Side-chain swaps in an antibody Fv against a YCII-related protein

Target, a bacterial YCII-related domain-containing protein: MPQYAAIIYASDVDPTRPEAADLMKDYNEFGEGARAVIRGGAALYPTATATTVRVTGGKGGDLVTSDGPYAETKEALTGFYLLECADLDEAVKVAARIPGAWDGAIEVRPVVDFGQ

Starting Fv: VH: EVQLVESGAEVKKPGASVKVSCKASGYTFTNYEIHWVRQAPGQRLEWMGWIIIASGYAKYSQKFQDRVTITRDTSASTAYMELSSLRSEDTAIYYCARLRDYDPLNLYAPLTFALQYWGQGTLVTVSS VL: QSALTQPASVSGSPGQSITISCTGTSSDVGDYVFVSWFQQHPGKAPKLMLYDNSKRASGVSSRFSGSKSGNTASLTISGLQAEDEADYYCSSPASSYTLVFGGGTKLTVL

Backbone model:
């Protein structure tokens, strides 16, 4: 069966904001309502916790790390789901129910499958 | 079953450092953060900081940030809290703690900080 | 760290209900959307009783309930029992992904 990545671009999570309880409830509801098609996923910690890694000079070169995300963006990668759907139309309909779609965006891309 | 087992009691002189260990078992160590909380005799619980085990990223309470270092050794399933420049008021029980099990698909769950699993506590006594 | 304010002590008789409050400011802890409550007996580590304002941790009696109104969270213990005598702490996430505890409340069962 085809799989699709539903990649969440939204603002970093803030557990002190008044909207946080509603968003937590909405994500729980999405997870329950879409359980039949969800095959995986992860929530990511806020962008302040990120480490960006580079290697200069090509393979085997110098490791360079910096604090923070690769790109400073208004909406950052905050998480993703792996969805098993019959086609893209179904995957898009499921992605529209992810709360991150309402104040951010969900990027839906098919997962490469090297079947047998 | 999740268990957090801390190192034994310590007696230190003012100006020294102490490093308390917290060995985790019963879960995948890199999947959950470790928080450190202390409690002086007869006093309130006091949050010191937390560490994301998978990355080593640590966040500290403003009160302790100049003296505390929180680290981990993923191969030993062990977190550490080191407090330097000890004073008599640092005499306390030091706890490590881990969040309740959460849905990994919920963006807010790890940041609600509901501390379900606690070590037995490590008494650190600072006396001259 | 910002303070969460709790009464220093509360008392009740067996079989009665009592309520412990936890009040803070909106600037540091926000709207109290994820308050946790802990019970601590002498010489023991804290035990999580409630999380997310009102959800019971696994194995916690339905005698323990929680609520929130404005910037005040409340823990209510009904059918008070001698074993409920302990210290009770609230906690909340605070700004910049930190955590704060209340000052604690000693519950005495008379």
């Amino acid at each position: 069966m085809p799989q699709y990545a539903a990649i969440i671009y939204a603002s970093d999570v803030d557990p002190t904001r008044p909207e946080a309880a509603d968003l937590m409830k909405d994500y729980n509801e999405f997870g329950e309502g879409a359980r039949a098609v969800i095959r995986g996923g992860a929530a990511l910690y806020p962008t302040a916790t990120a480490t960006t890694v580079r290697v200069t000079g090509g393979k085997g070169g110098d490791l360079v790390t910096s604090d923070g995300p690769y790109a400073e963006t208004k909406e950052a990668l905050t998480g993703f789901y792996l969805l098993e759907c019959a086609d893209l139309d179904e995957a898009v309909k499921v992605a529209a129910r992810i709360p991150g779609a309402w104040d951010g965006a969900i990027e839906v891309r098919p997962v490469v499958d090297f079947g047998q | 079953e999740v268990q957090l087992v801390e190192s034994g009691a310590e007696v230190k002189k003012p100006g020294a450092s102490v490093k308390v260990s917290c060995k985790a078992s019963g879960y995948t160590f890199t999947n959950y953060e470790i928080h450190w909380v202390r409690q002086a005799p007869g006093q309130r619980l006091e949050w010191m900081g937390w560490i994301i085990i998978a990355s080593g990223y640590a966040k500290y309470s403003q009160k302790f940030q100049d003296r505390v270092t929180i680290t981990r050794d993923t191969s030993a399933s062990t977190a550490y809290m080191e407090l330097s420049s000890l004073r008599s008021e640092d005499t306390a029980i030091y706890y490590c703690a881990r969040l309740r099990d959460y849905d990994p698909l919920n963006l807010y769950a790890p940041l609600t900080f509901a501390l379900q699993y606690w070590g037995q506590g490590t008494l650190v006594t600072v006396s001259s | 760290q910002s303070a969460l304010t709790q009464p220093a002590s509360v008392s009740g008789s067996p079989g009665q209900s009592i309520t412990i409050s936890c009040t803070g400011t909106s600037s540091d802890v926000g709207d109290y959307v994820f308050v946790s409550w802990f019970q601590q007996h002498p010489g023991k580590a804290p035990k999580l009783m409630l999380y997310d304002n009102s959800k019971r941790a696994s194995g916690v009696s339905s005698r323990f309930s929680g609520s929130k109104s404005g910037n005040t969270a409340s823990l209510t213990i009904s059918g008070l029992q001698a074993e409920d005598e302990a210290d009770y702490y609230c906690s909340s996430p605070a700004s910049s992904y930190t955590l704060v505890f209340g000052g604690g409340t000693k519950l005495t069962v008379l």

The site combines a target loop (V13 to R17), a helical stretch (P18 to N28), strand residues such as G41, A43 and Y81, and a patch around Y45, P46 and T49. Heavy-chain CDR-H3 spans most of it, CDR-H1 and CDR-H2 meet the Y45 patch, and the light chain covers the loop and the start of the helical stretch. Numbering runs sequentially along each chain.

Nothing here is measured: all structures and binding effects are computed predictions. Each step is compared with the parent, the best design up to that point.

Step 1. Heavy-chain Y57F/Y108W/L111I with light-chain F34P gives a large predicted loss. In the parent, heavy-chain Y108 and L111 and light-chain F34 cover a hydrophobic surface including target V13, P15 and M24, while heavy-chain Y57 rests on target T49. The variant has no reliable pose. Proline removes an aromatic ring and tryptophan needs more room, but neither can be singled out.

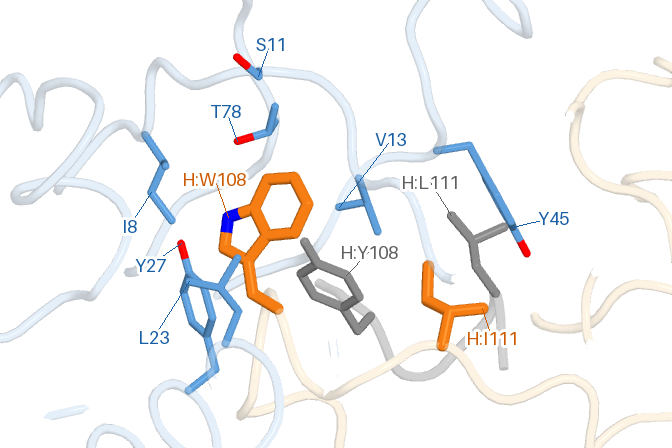
Heavy-chain Y108W/L111I overlaid on the parent's pose near target V13, L23 and Y27, with old side chains gray, new ones orange and target residues blue. In every panel, a dashed line is a polar contact in that particular model; only those that persist from model to model count as bonds in the text.

Step 2. Heavy-chain Y57N with light-chain V33L underperforms badly in silico. The parent's tyrosine lies against target T49 and its valine against target P18 and A21. Asparagine offers less packing surface and leucine may crowd its neighbors, though without a dependable pose both explanations are guesses.

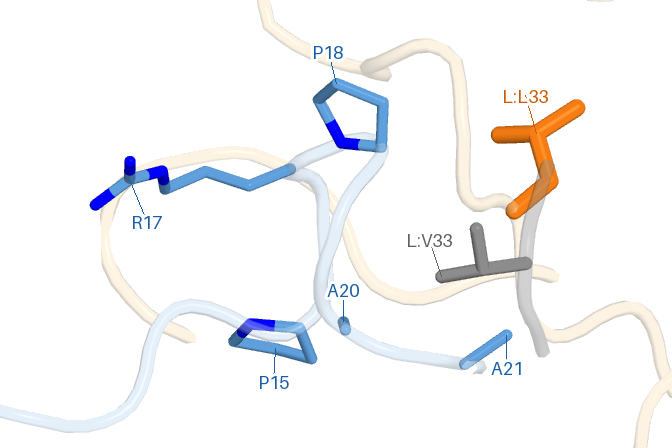
Light-chain V33L placed on the parent's pose beside target P18 and A21.

Step 3. Heavy-chain L107V/L111E brings a steep predicted loss, and no clear binding mode emerges. Heavy-chain L107 normally reaches target Y27, A43 and T78, which a shorter valine may struggle to do. Glutamate would put a charge against nonpolar target V13, P15 and P46, where losing its surrounding water is probably costly.

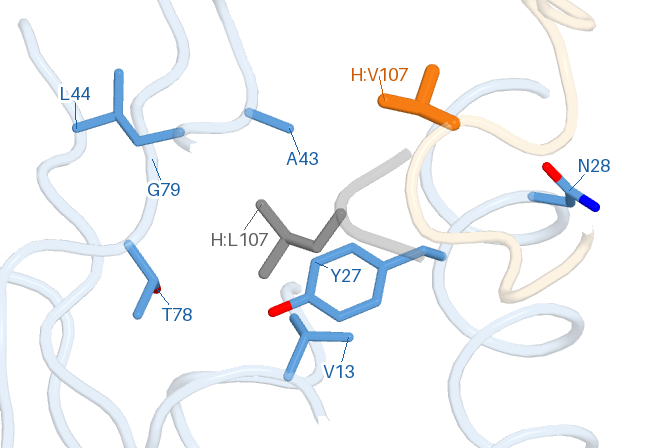
Heavy-chain L107V overlaid on the parent's pose near target Y27, A43 and T78.

Step 4. With heavy-chain L105T and light-chain D52L, the design falls far behind the parent in silico. Heavy-chain 105 trades packing on target G41 and Y81 for a backbone hydrogen bond to Y81, and light-chain 52 loses its faint touch on target M24. Light-chain V33 picks up target R17, but heavy-chain L111 leaves target P15 and P46. The lost hydrophobic packing seems to outweigh the additions.

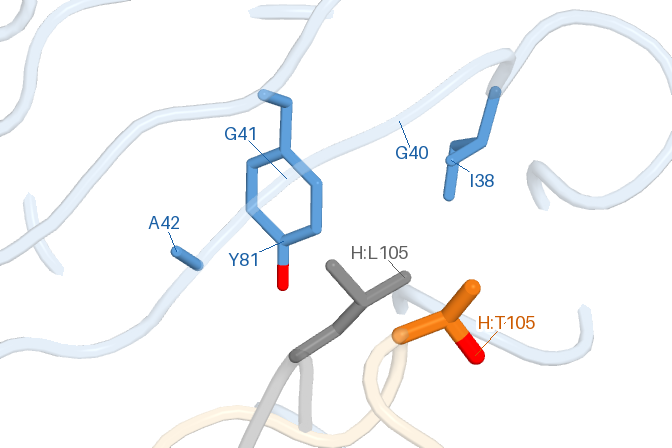
Heavy-chain L105T near target G41 and Y81.

Step 5. Heavy-chain E33A/P104V/N106D plus light-chain P93H produces a large predicted loss. The parent's heavy-chain E33 hydrogen-bonds to target Y45, and N106 to target N28 and the M24 backbone. Alanine cannot make such bonds, and aspartate lacks asparagine's donor group. Heavy-chain P104 only grazes target A43, while light-chain P93 sits on target P15. What replaces these contacts is unclear, as the pose is unresolved.

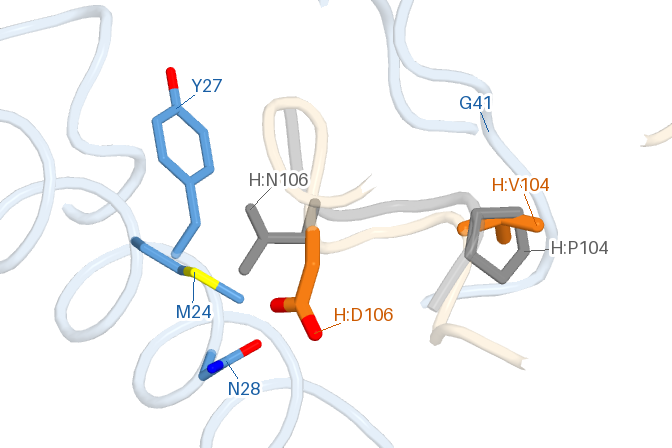
Heavy-chain N106D/P104V set on the parent's pose near target M24, N28 and G41.

Step 6. Heavy-chain L111R with light-chain Y97K severely underperforms in silico. Both original residues cover target V13, P15 and P46, and the tyrosine also hydrogen-bonds to the V13 backbone. No trustworthy pose results, plausibly because flexible, positively charged side chains suit this nonpolar patch poorly.

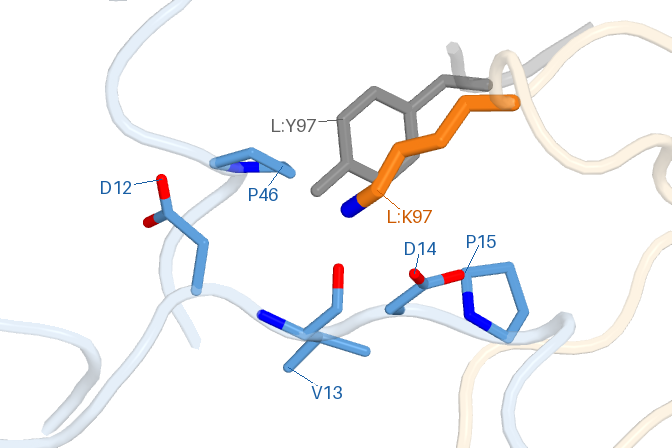
Light-chain Y97K overlaid on the parent's pose near target V13, P15 and P46.

Step 7. For heavy-chain Y57L with light-chain G30I/V33Y/P93Y, the predicted loss is large. Heavy-chain 57 gives up the ring that meets target T49. In the parent, light-chain G30 brushes target T16, V33 meets P18 and A21, and P93 meets P15. Enlarging all these light-chain residues may overfill the space along the target loop, but the pose is too uncertain to tell.

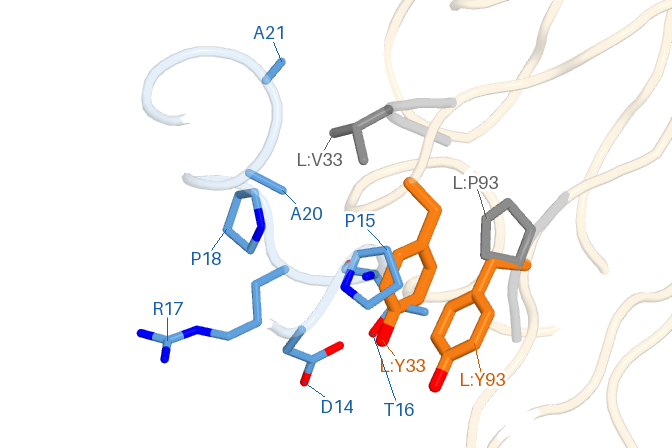
Light-chain V33Y/P93Y placed on the parent's pose beside target P15, P18 and A21.

Step 8. Heavy-chain N106D/L107V gives a major predicted loss, with no convincing pose. Each swap has appeared before with other partners. Together they remove the donor for the target M24 backbone and shorten the side chain reaching target Y27, A43 and T78, suggesting that this part of CDR-H3 needs a close fit.

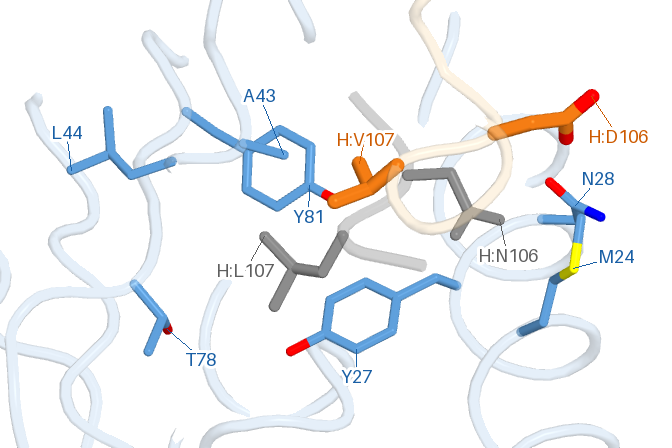
Heavy-chain L107V/N106D overlaid on the parent's pose near target M24, N28 and A43.

Step 9. Heavy-chain P110W/T112S outperforms the parent in silico. Tryptophan keeps proline's contact with target Y45 and extends to P46, which heavy-chain L111 releases. Serine only skims target M24, where threonine packed. Heavy-chain L105 adds packing on target I38, and N106 on target Y27 and N28. The broad indole covering the target's Y45 and P46 rings is the likelier contributor, though it is not tested alone. Both swaps enter the new parent.

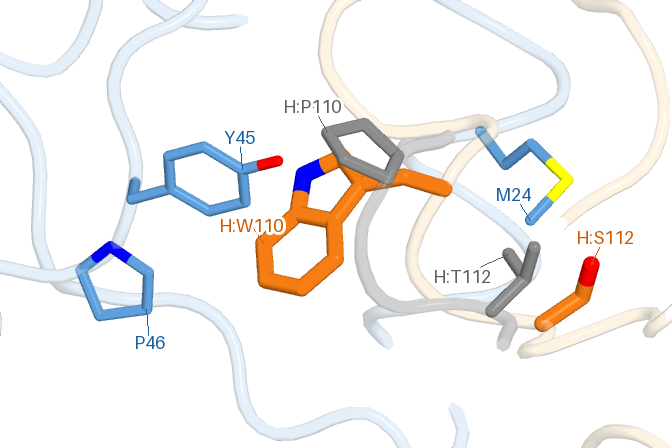
Heavy-chain P110W/T112S with target M24, Y45 and P46.

Step 10. Heavy-chain N106R/L107V with light-chain D52F/Y97G shows a large predicted loss and cannot be placed with confidence. Arginine may be too long for asparagine's spot by target M24, Y27 and N28, and valine too short for Y27, A43 and Y81. Glycine deletes the ring covering target V13, P15 and P46. Light-chain D52 has only a marginal contact with target M24 to lose.

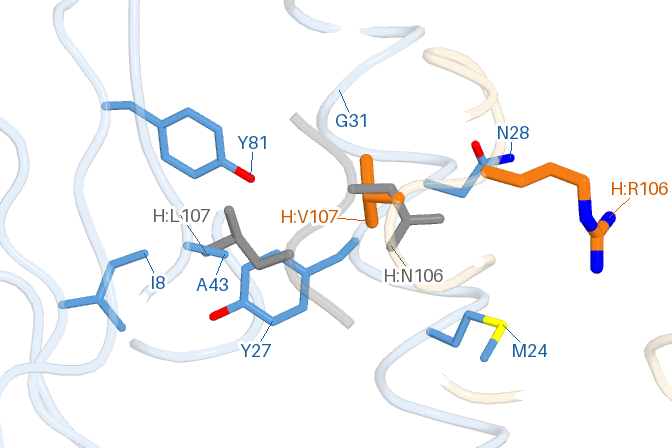
Heavy-chain L107V/N106R set on the parent's pose near target Y27, N28 and Y81.

Step 11. Heavy-chain Y57Q/A109K/L111R and light-chain V33T together underperform by a wide margin in silico. Positive charges replace heavy-chain L111, on target V13 and P15, and A109, at the edge of target M24. Polar groups also arrive where the parent meets target T49 (heavy-chain 57) and T16, R17 and A21 (light-chain 33). No firm pose emerges, but charge against the hydrophobic surface is again a suspect.

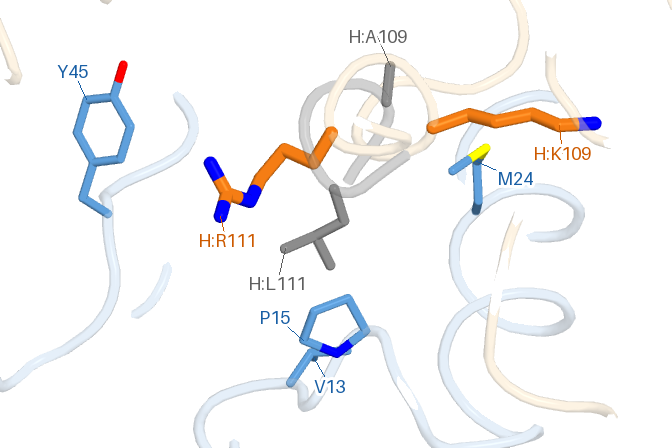
Heavy-chain L111R/A109K overlaid on the parent's pose near target V13, P15 and M24.

Step 12. Heavy-chain L105K with light-chain D31L/A94I/Y97F yields a sharp predicted loss. Lysine retains target I38 and the backbone bond to Y81, but no longer packs on Y81. Light-chain 31 loses its salt bridge to target R17, backbone bond to T16 and contact with P18, and now just leans on T16. Light-chain 94 still grazes target T16. Phenylalanine, lacking the hydroxyl, loses the bond to target V13 and packs on P46 and T49 instead of V13, P15 and P46. Heavy-chain N106 also loses its target M24 bond and Y27 contact. These vanished polar anchors probably matter.

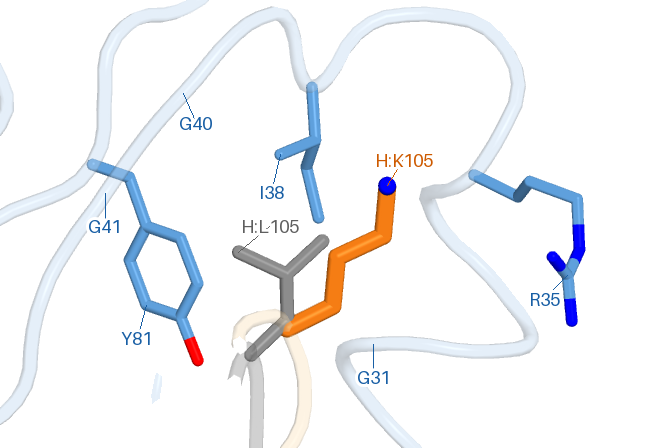
Heavy-chain L105K near target I38 and Y81.

Step 13. Heavy-chain L99N/P104Y with light-chain Y32L/T98K delivers a predicted gain. Where proline scarcely reaches target A43, tyrosine lies across G40, G41 and A42, whose minimal side chains leave room for a flat ring. Heavy-chain N106 trades packing on target N28 for a hydrogen bond, and L107 reaches target I8. Heavy-chain W50 loses its packing on target Y45, and D103 its salt bridge to target R35. The other swapped positions touch little or nothing, so the tyrosine is the most plausible, though unproven, cause. All four swaps carry forward.

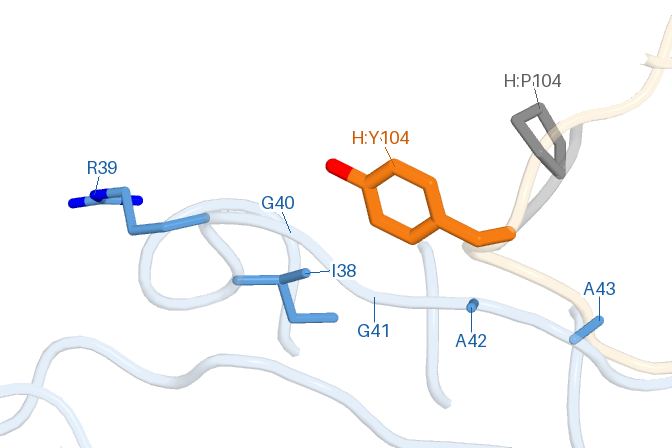
Heavy-chain P104Y with target G40, G41 and A42.

Step 14. Heavy-chain N106L with light-chain D52P underperforms in silico. Leucine packs on target Y27 and N28 but cannot reproduce the hydrogen bonds to N28 and the M24 backbone. Proline loses the light brush with target M24. Although light-chain V33 gains target P18, heavy-chain Y104 comes off target G40 to A42, hinting that the asparagine helps position the loop.

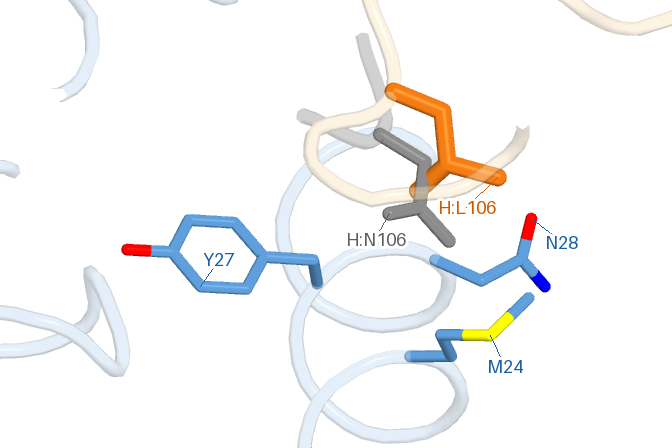
Heavy-chain N106L with target M24, Y27 and N28.

Step 15. A predicted loss follows heavy-chain A109V with light-chain A94N. Both positions stay peripheral, the first near target M24 and the second near T16 and now P15, so their own contacts explain little. The effect may be indirect: heavy-chain Y104 loses target A42, heavy-chain N106 its bond to target N28, and light-chain Y97 its packing on target V13.

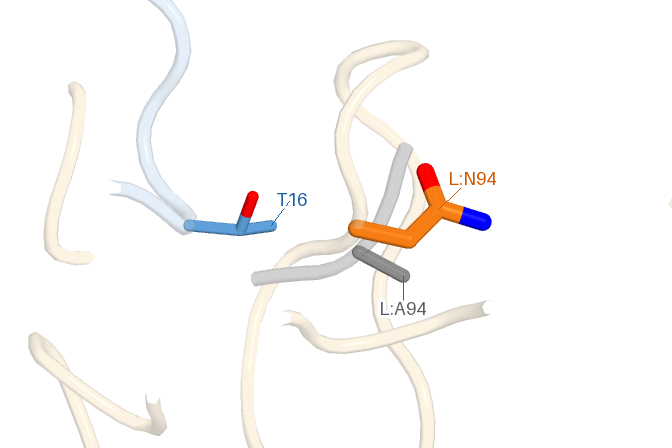
Light-chain A94N beside target T16.

Step 16. Heavy-chain I52L/L111Y with light-chain D31N/F34V underperforms the parent in silico. Heavy-chain 52 keeps target Y45 and T49, and 111 adds M24 to V13 and P15. Neutral light-chain N31 keeps target T16 and P18 but forfeits the R17 salt bridge, while V34 holds only M24, abandoning P15, A20 and A21. Heavy-chain Y102 gains a bond to target Y45, but Y104 loses target A42 and L107 loses target I8. The light-chain losses look like the main cost.

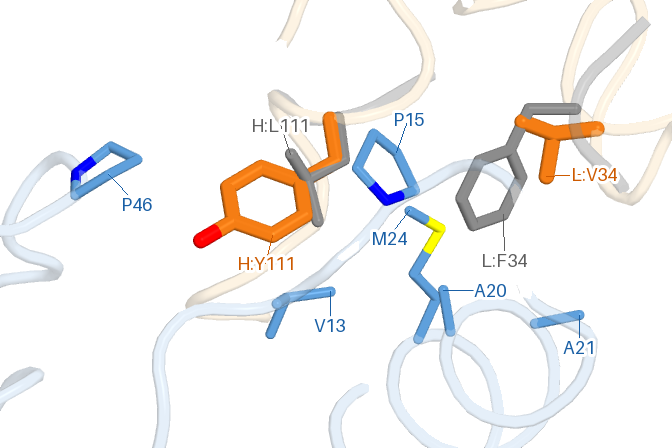
Heavy-chain L111Y and light-chain F34V near target V13, P15, A21 and M24.

Step 17. Heavy-chain W50L/I52T/L105R plus light-chain D52S gives a predicted loss. Heavy-chain 50 loses its slight touch on target Y45, and 52 keeps Y45 but drops T49. Arginine retains target I38 and the Y81 backbone bond, yet lies against target R35, where like charges may repel. Light-chain 52 stays marginal. CDR-H3 contacts also shuffle, with heavy-chain N106 losing its bond to target N28 and L107 trading target I8 for A42.

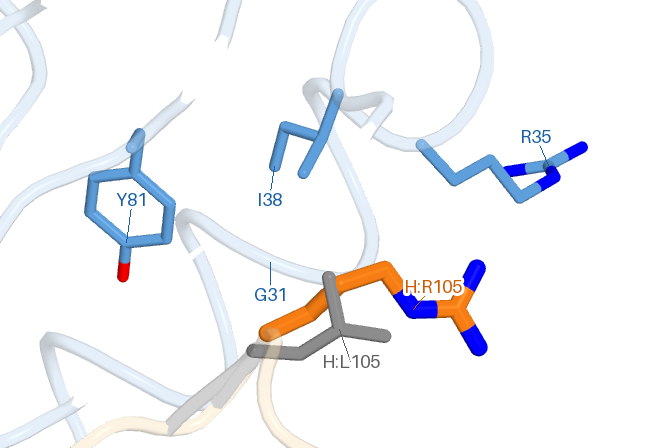
Heavy-chain L105R near target R35, I38 and Y81.

The best design overall comes from step 13 and carries heavy-chain L99N/P104Y/P110W/T112S and light-chain Y32L/T98K. It far outperforms the start in silico, with a confidently modelled interface.

Final Fv: VH: EVQLVESGAEVKKPGASVKVSCKASGYTFTNYEIHWVRQAPGQRLEWMGWIIIASGYAKYSQKFQDRVTITRDTSASTAYMELSSLRSEDTAIYYCARNRDYDYLNLYAWLSFALQYWGQGTLVTVSS VL: QSALTQPASVSGSPGQSITISCTGTSSDVGDLVFVSWFQQHPGKAPKLMLYDNSKRASGVSSRFSGSKSGNTASLTISGLQAEDEADYYCSSPASSYKLVFGGGTKLTVL

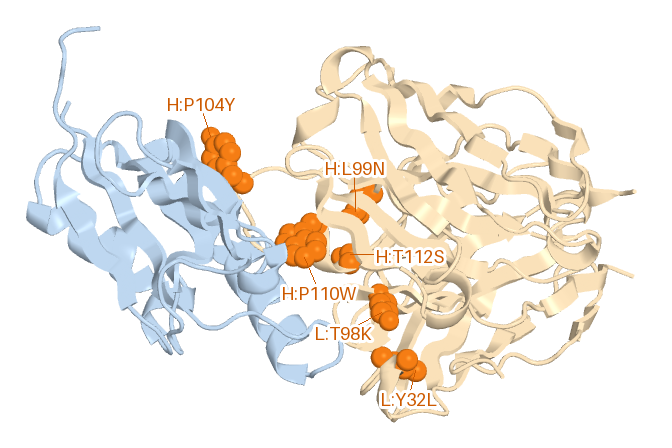
The whole final complex, with the target pale blue, the binder pale orange and side chains that differ from the start as orange spheres.

So what does this target want? Every swap comes with others, so single-position preferences are inferences. The predictions favor broad aromatics at heavy-chain 104, over target G40 to A42, and at heavy-chain 110, over target Y45 and P46. They favor keeping the hydrophobic cover: heavy-chain L105 by target I38, L107 among target I8, Y27, A43 and Y81, and heavy-chain Y108 and L111 with light-chain F34 across target V13, P15 and the helical face. Heavy-chain I52 and Y57 complete the cover around target T49.

The favored polar anchors are heavy-chain N106 for target N28 and the M24 backbone, heavy-chain E33 for target Y45, light-chain Y97 for the target V13 backbone, and light-chain D31 for target T16 and R17. The predictions argue against removing these, shortening heavy-chain L107 or light-chain F34, putting charge at heavy-chain 105 or 111, or adding bulk at light-chain 33 and 93.